# A nanobody against the helical face of a TPR repeat protein

The target was a tetratricopeptide repeat (TPR) protein from an uncultured bacterium, and the sequence used may represent only one domain of it. The site lay across several helices, on a surface that mixed aromatic rings with asparagines and charged side chains. The binder was a nanobody (VHH) of 113 residues.

Target sequence: MKMTINLRKVLFFLLTLCLIGSAYAQDTALKEAEVAYTKEDYAKAIELYEGILKSNGESAAVYYNLGNTYYKAGKIAPAILNYERCLLLDPGDSDARFNLQMARQKTRAGW

Starting nanobody: DVQLVESGGGLVQPGGSLRLSCAASESINPFAPMAWYRQGPGEQRELVAVINFADITKYADSVKGRFTISRDNAKNMVYLLMSNLRPEDTAVYYCNRYRKGPWGQGTQVTVSS

Nothing was tested at the bench: all structures and binding effects here were computed by a model. Numbering runs sequentially along each chain, without an antibody numbering scheme. In each round, a script mutated the best design so far, called the reference, and the result was compared with it.

## CDR1 and CDR2 along the target's tyrosines

Round 1 made p.Phe53His in CDR2. The binder's Phe53 lay against the target's Asn68, Tyr71, Lys72, Asn99 and Met102, and its backbone hydrogen-bonded to Tyr37. Predicted affinity decreased, so the starting design remained the reference. The model could not place the variant reliably. Histidine is smaller and more polar than phenylalanine, and in this setting it may not have made up for the lost nonpolar contact.

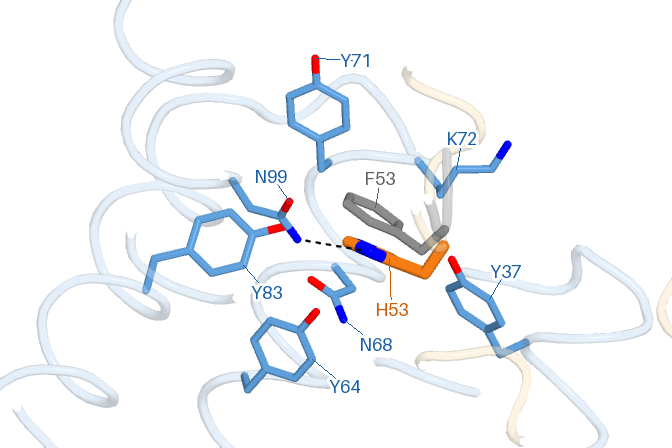
The p.Phe53His mutation near the target's Tyr37, Asn68, Tyr71 and Asn99, with the old side chain gray, the new one orange and target residues blue. In every panel, a dashed line is a polar contact in that particular model; a bond that most other predictions lack is treated as absent in the text.

Round 2 combined p.Pro30Ser in CDR1 with p.Ile56Thr in CDR2. Pro30 had rested on the target's Glu34 and Tyr37, and Ile56 on its Met102. The pair was expected to hurt binding and was dropped. No dependable binding arrangement emerged. Both mutations traded nonpolar surface for a hydroxyl group, but this round could not separate their effects.

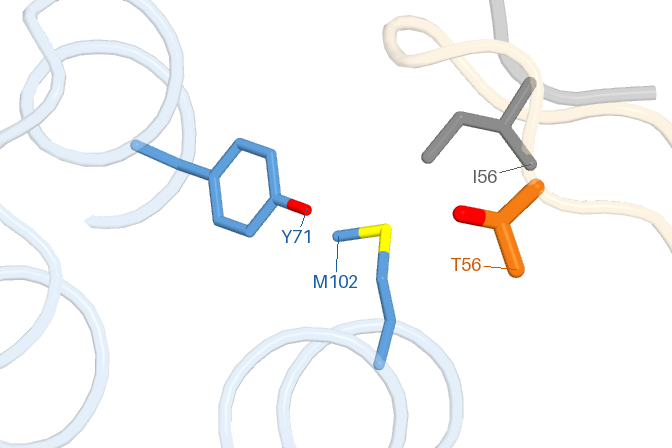
The p.Ile56Thr mutation beside the target's Tyr71 and Met102.

In round 3, p.Ala54Tyr replaced a CDR2 methyl group that touched the target's Tyr71. The variant was predicted to bind more weakly and was set aside. Its position on the target was uncertain, although a plausible explanation was that a phenol ring needed more room than the space beside Tyr71 offered.

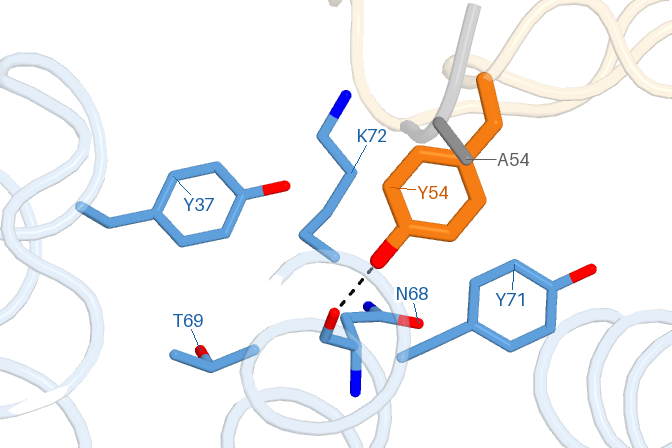
The p.Ala54Tyr mutation with the target's Tyr37, Asn68, Tyr71 and Lys72.

Round 4 tried p.Pro30Glu alone, at the proline contacting the target's Glu34 and Tyr37. This was predicted to impair binding, and the reference stayed. There were no trustworthy new contacts to inspect. A carboxylate close to Glu34 could have been repelled, and it would probably have been a poor partner for the Tyr37 ring.

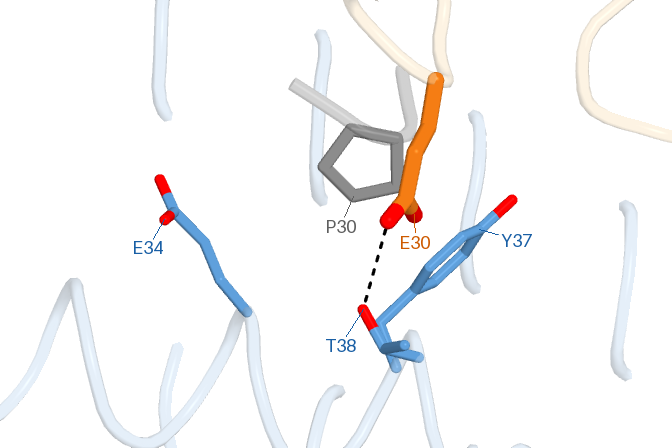
The p.Pro30Glu mutation next to the target's Glu34, Tyr37 and Thr38.

Round 5 introduced p.Phe53Trp, enlarging the ring that sat among the target's Asn68, Tyr71, Lys72, Asn99 and Met102. The design was expected to be a weaker binder and was not kept. The model did not settle on a complex, perhaps because the fused rings of tryptophan were too bulky for this pocket.

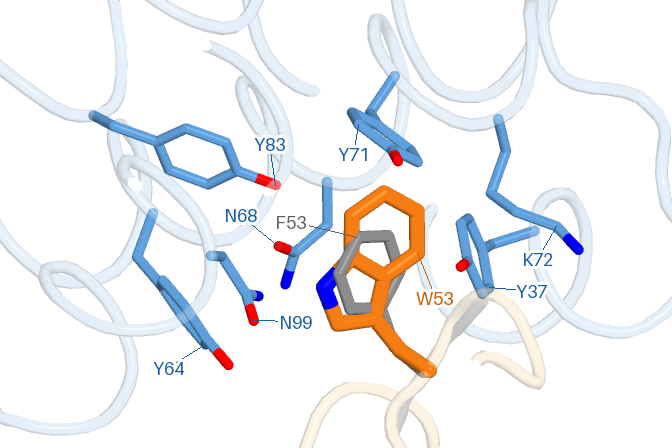
The p.Phe53Trp mutation among the target's Asn68, Tyr71, Lys72 and Asn99.

## The contacts with Asp95, Tyr37 and Met102

Round 6 moved to CDR3 with p.Arg97Ala, where the arginine formed a salt bridge with the target's Asp95. Predicted affinity was essentially unchanged, and the reference kept its arginine. Ala97 made no lasting contact with the target. The bridge therefore seemed to contribute little in this design, as often happens when water competes for both charges.

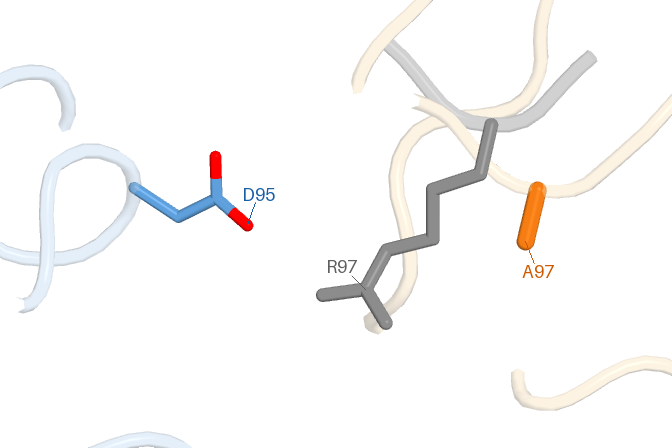
The p.Arg97Ala mutation opposite the target's Asp95.

Round 7 paired p.Pro30Ile with p.Ile56Thr, altering the proline against the target's Glu34 and Tyr37 and the isoleucine against its Met102. Predicted affinity increased, and both mutations entered the reference. Ile30 and Thr56 kept the partners of the residues they replaced. Elsewhere, the binder's Asn52 came against the target's Phe98, and its Arg99 reached Ser94.

This design differed from that of round 2 only at position 30, so isoleucine was favored over serine there when Thr56 was present. Its branched hydrocarbon probably covered Tyr37 better. How the gain over the starting design was shared between the two mutations remained unknown.

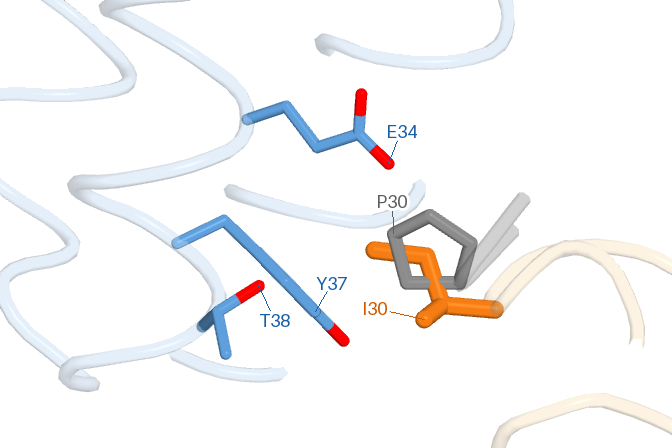
The p.Pro30Ile mutation by the target's Glu34, Tyr37 and Thr38.

## CDR2 around Asn68 and Tyr71

Round 8 applied p.Phe53Leu to the updated reference, whose Phe53 still contacted the target's Asn68, Tyr71, Lys72, Asn99 and Met102. The variant was predicted to bind much more weakly and was discarded. It could not be placed with confidence. Leucine is hydrophobic but lacks a flat ring, which suggested that shape mattered here and that hydrophobicity alone was insufficient.

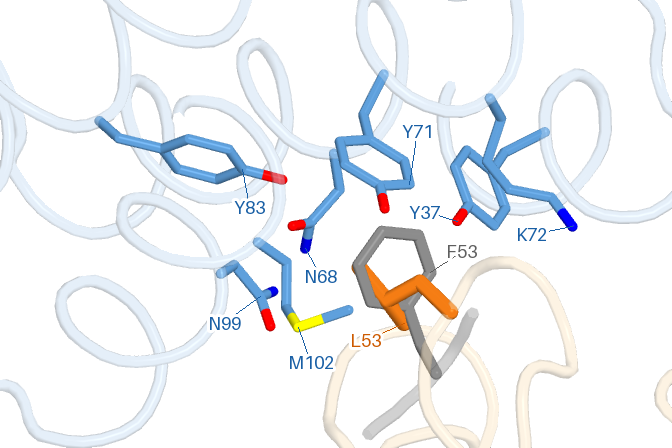
The p.Phe53Leu mutation surrounded by the target's Asn68, Tyr71, Lys72, Asn99 and Met102.

Round 9 repeated p.Phe53His, replacing the same ring between the target's Asn68, Tyr71 and their neighbors, now with Ile30 and Thr56 present. The design was expected to be a far stronger binder and became the reference. His53 lay against Asn68 and Tyr71 and hydrogen-bonded to both the Asn68 backbone and Asn99. The binder's Thr56 gained a hydrogen bond to Tyr71, and its Pro33 and Tyr98 met the target's Phe98, while its Arg99 lost a hydrogen bond to Ser94.

Histidine apparently supplied a flat ring that could also satisfy the pocket's polar groups. Yet the same mutation had been predicted to hurt in round 1, so its value depended on Ile30, Thr56 or both. Those residues may have let the loops sit where the imidazole could find its partners.

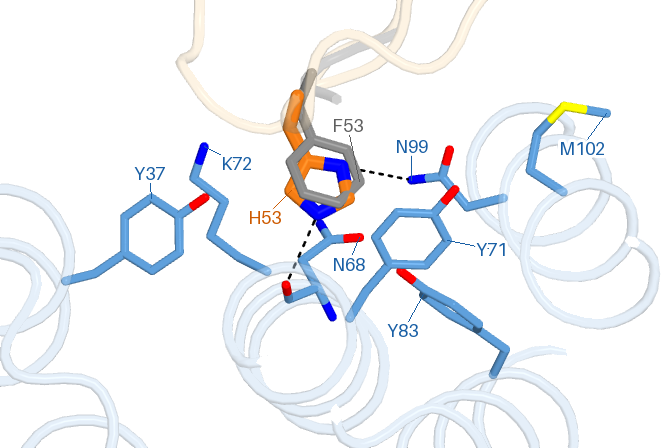
The p.Phe53His mutation with the target's Asn68, Tyr71, Asn99 and Met102.

In round 10, p.Thr56Lys replaced the threonine that hydrogen-bonded to the target's Tyr71 and touched Met102. Predicted affinity fell sharply, and Thr56 was retained. Lys56 still reached Met102, but the bond to Tyr71 was gone. That loss was a likely cause, possibly compounded by a positive charge near the target's Lys106.

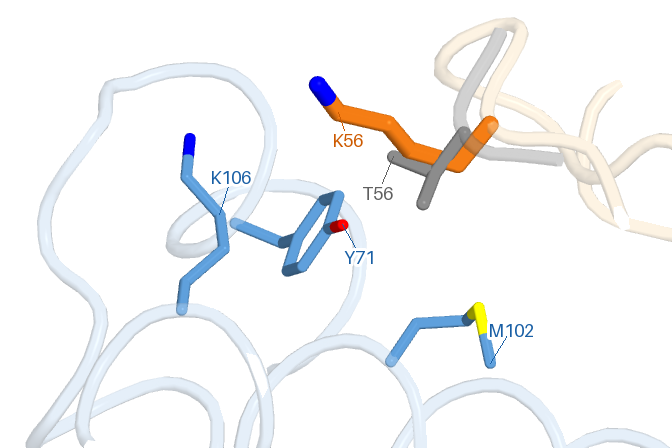
The p.Thr56Lys mutation near the target's Tyr71, Met102 and Lys106.

Round 11 made p.His53Ala, removing the ring that contacted the target's Asn68 and Tyr71 and bonded to the Asn68 backbone and Asn99. This was predicted to impair binding severely, so His53 stayed. Ala53 touched Asn68 and made a backbone hydrogen bond to Tyr37, and the binder's Asp55 formed a salt bridge with Lys72. However, the binder's Pro33 left Phe98, its Arg97 left Asp95, and its Tyr98 left Ser94. Such scattered losses suggested that the ring helped position the whole nanobody.

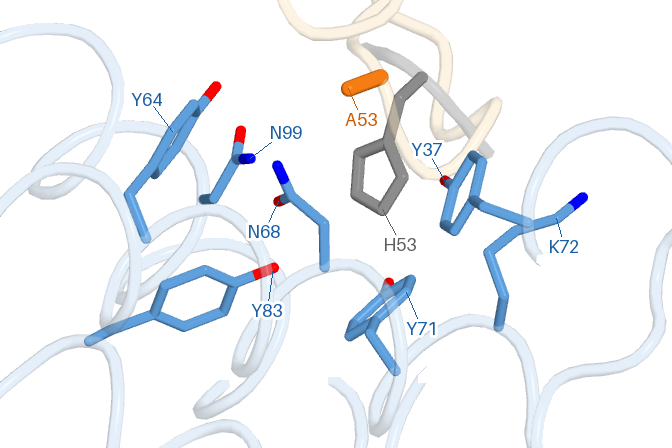
The p.His53Ala mutation with the target's Tyr37, Asn68, Tyr71, Lys72 and Asn99.

## The Asp95 and Phe98 patch and its flanks

Round 12 combined p.Pro33Gln in CDR1 with p.Tyr98Gln in CDR3. Pro33 had rested against the target's Asp95 and Phe98, and the binder's Tyr98 against Ser94 and Phe98. The pair was expected to hurt considerably and was not carried forward. Gln33 kept proline's partners and added hydrogen bonds to the Asp95 backbone and Asn99. Gln98 only grazed Asp95 and Phe98, and the binder's Arg99 lost touch with Ser94. Lost aromatic contact may have outweighed the new bonds, but neither mutation was tested alone.

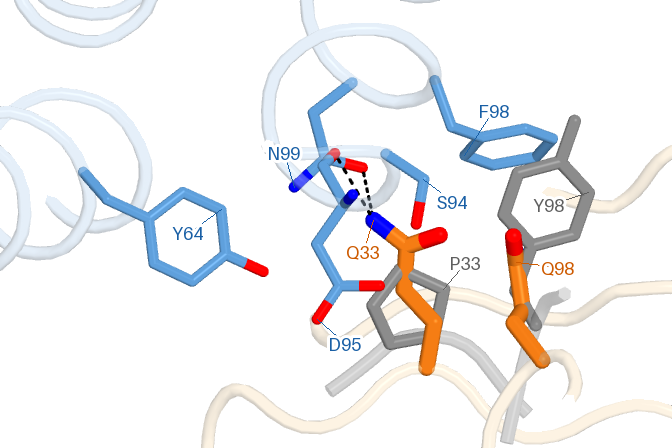
The p.Pro33Gln and p.Tyr98Gln mutations facing the target's Ser94, Asp95, Phe98 and Asn99.

Round 13 tried p.Ala54Met at the CDR2 alanine touching the target's Tyr71. A much weaker binder was predicted, and the reference stood. The model found no convincing placement. Since both flexible methionine and rigid tyrosine had fared poorly here, limited space was the simplest inference.

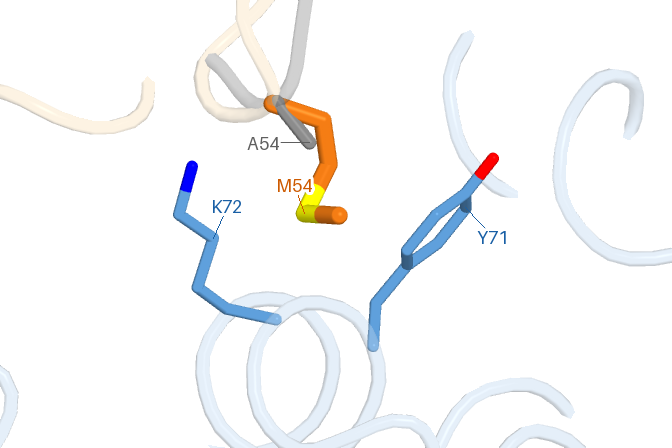
The p.Ala54Met mutation beside the target's Tyr71 and Lys72.

Round 14 joined p.Pro33Arg with p.Arg99Phe. The binder's Pro33 had contacted the target's Asp95 and Phe98, and its Arg99 had contacted Ser94. Predicted affinity decreased steeply, and neither mutation was kept. The complex was too uncertain to interpret. Arginine may have been too long for position 33 despite the nearby Asp95, though the phenylalanine could equally have been responsible.

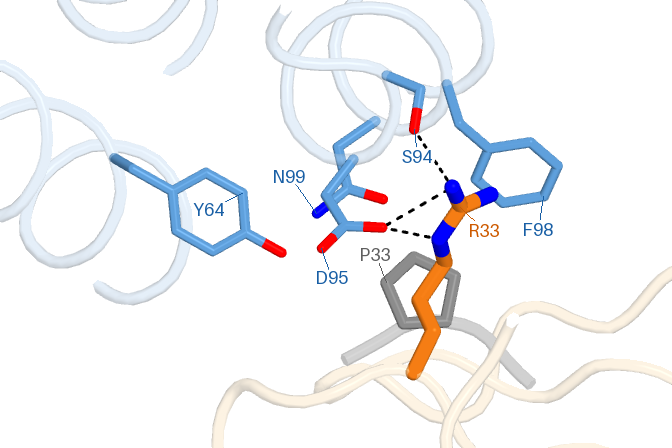
The p.Pro33Arg mutation near the target's Tyr64, Asp95, Phe98 and Asn99.

Round 15 made p.Pro33Asn alone, again at the proline against the target's Asp95 and Phe98. This variant was predicted to bind more tightly and became the reference. Asn33 lay against Asp95, hydrogen-bonded to its backbone, and also bonded to it through the binder's own backbone. It gained a hydrogen bond to Asn99 as His53 lost one, and it did not keep the Phe98 contact. Unlike proline, asparagine has a backbone NH and a polar side chain, and its short reach probably suited these close partners.

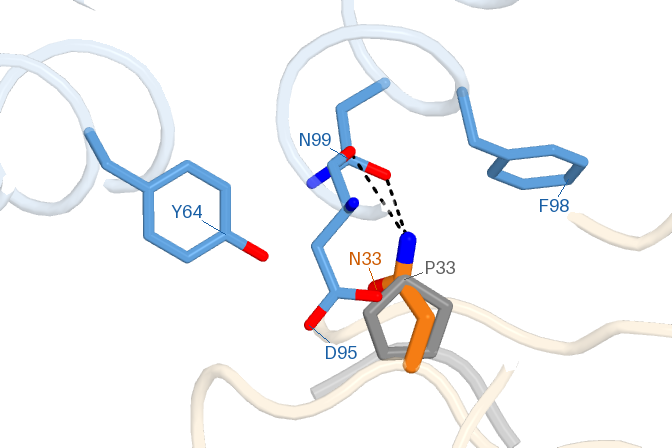
The p.Pro33Asn mutation with the target's Tyr64, Asp95, Phe98 and Asn99.

In round 16, p.Lys58Leu replaced a CDR2 lysine lying against the target's Phe98. Predicted binding stayed about level, and the reference was unchanged. Leu58 kept that contact, while the backbone of the binder's Asn33 lost its bond to Asp95. Lysine's hydrocarbon stem had probably been doing what leucine did, with its charge adding little.

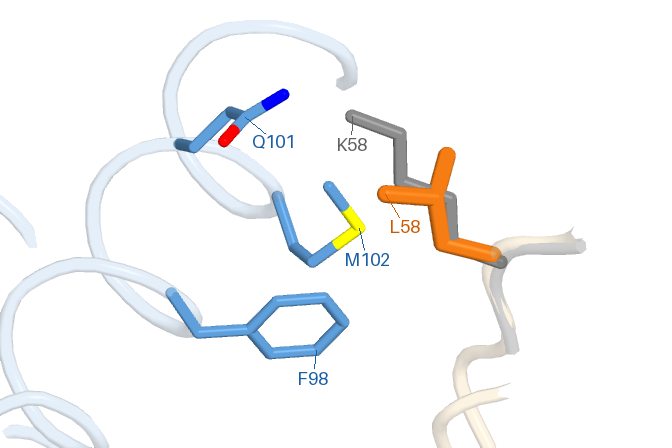
The p.Lys58Leu mutation beside the target's Phe98, Gln101 and Met102.

Round 17 made p.Ile30Thr, at the CDR1 residue contacting the target's Glu34 and Tyr37. The mutation was expected neither to help nor to hurt appreciably, so Ile30 remained. Thr30 kept Tyr37 but not Glu34, and the Asn33 backbone again lost its bond to Asp95. Threonine shares isoleucine's beta branch, which serine and glutamate lack, so a branched side chain against Tyr37 may have been enough.

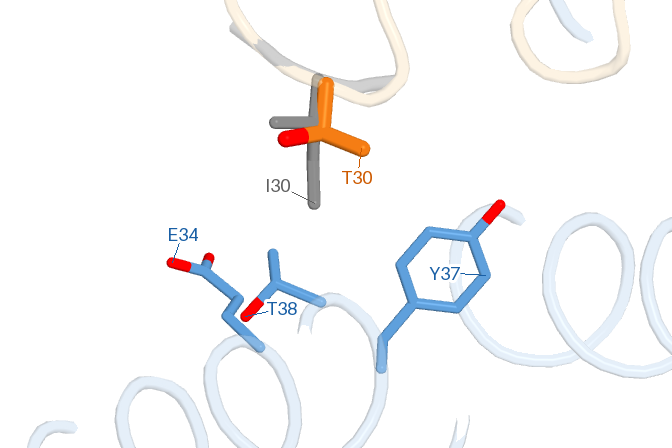
The p.Ile30Thr mutation next to the target's Glu34, Tyr37 and Thr38.

## The assembled interface

The best design overall came from round 15 and carried p.Pro30Ile, p.Pro33Asn, p.Phe53His and p.Ile56Thr. It was predicted to bind far more tightly than the starting nanobody, and its interface was modelled with confidence.

Final nanobody: DVQLVESGGGLVQPGGSLRLSCAASESINIFANMAWYRQGPGEQRELVAVINHADTTKYADSVKGRFTISRDNAKNMVYLLMSNLRPEDTAVYYCNRYRKGPWGQGTQVTVSS

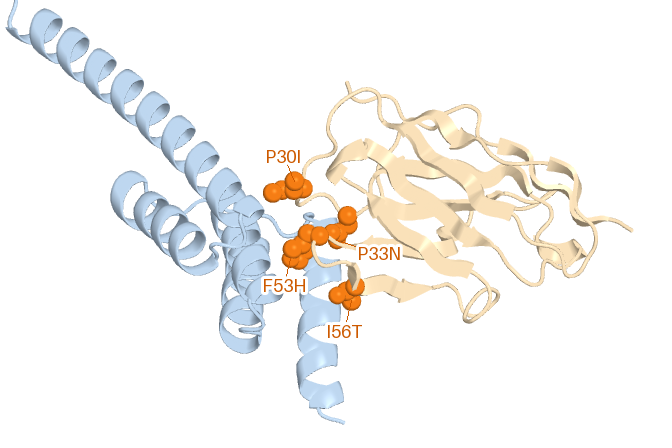
The whole final complex, with the target pale blue, the binder pale orange and side chains that differ from the start shown as orange spheres.

The predictions favored a binder that covered the target's aromatic rings while placing compact polar groups between them. In CDR2, that meant His53 against the target's Asn68 and Tyr71, a small Ala54, and Thr56 bonding to Tyr71, with histidine favored only once Ile30 and Thr56 were present. In CDR1, it meant a beta-branched residue at position 30 against Tyr37 and a short amide at 33 for Asp95 and Asn99. The binder's Phe31, never mutated, lay against Tyr37, Tyr64, Asn65 and Asn68. Its Val50, Asn52, Lys58 and Tyr98 surrounded the target's Phe98. The charges at binder positions 58 and 97 appeared dispensable where tested.

The predictions disfavored bulk at binder position 54, lysine at 56, glutamate or serine at 30, and leucine, alanine or tryptophan at 53. They also argued for caution with long side chains at 33 and with replacing Tyr98 or Arg99, although those mutations were only tried in pairs.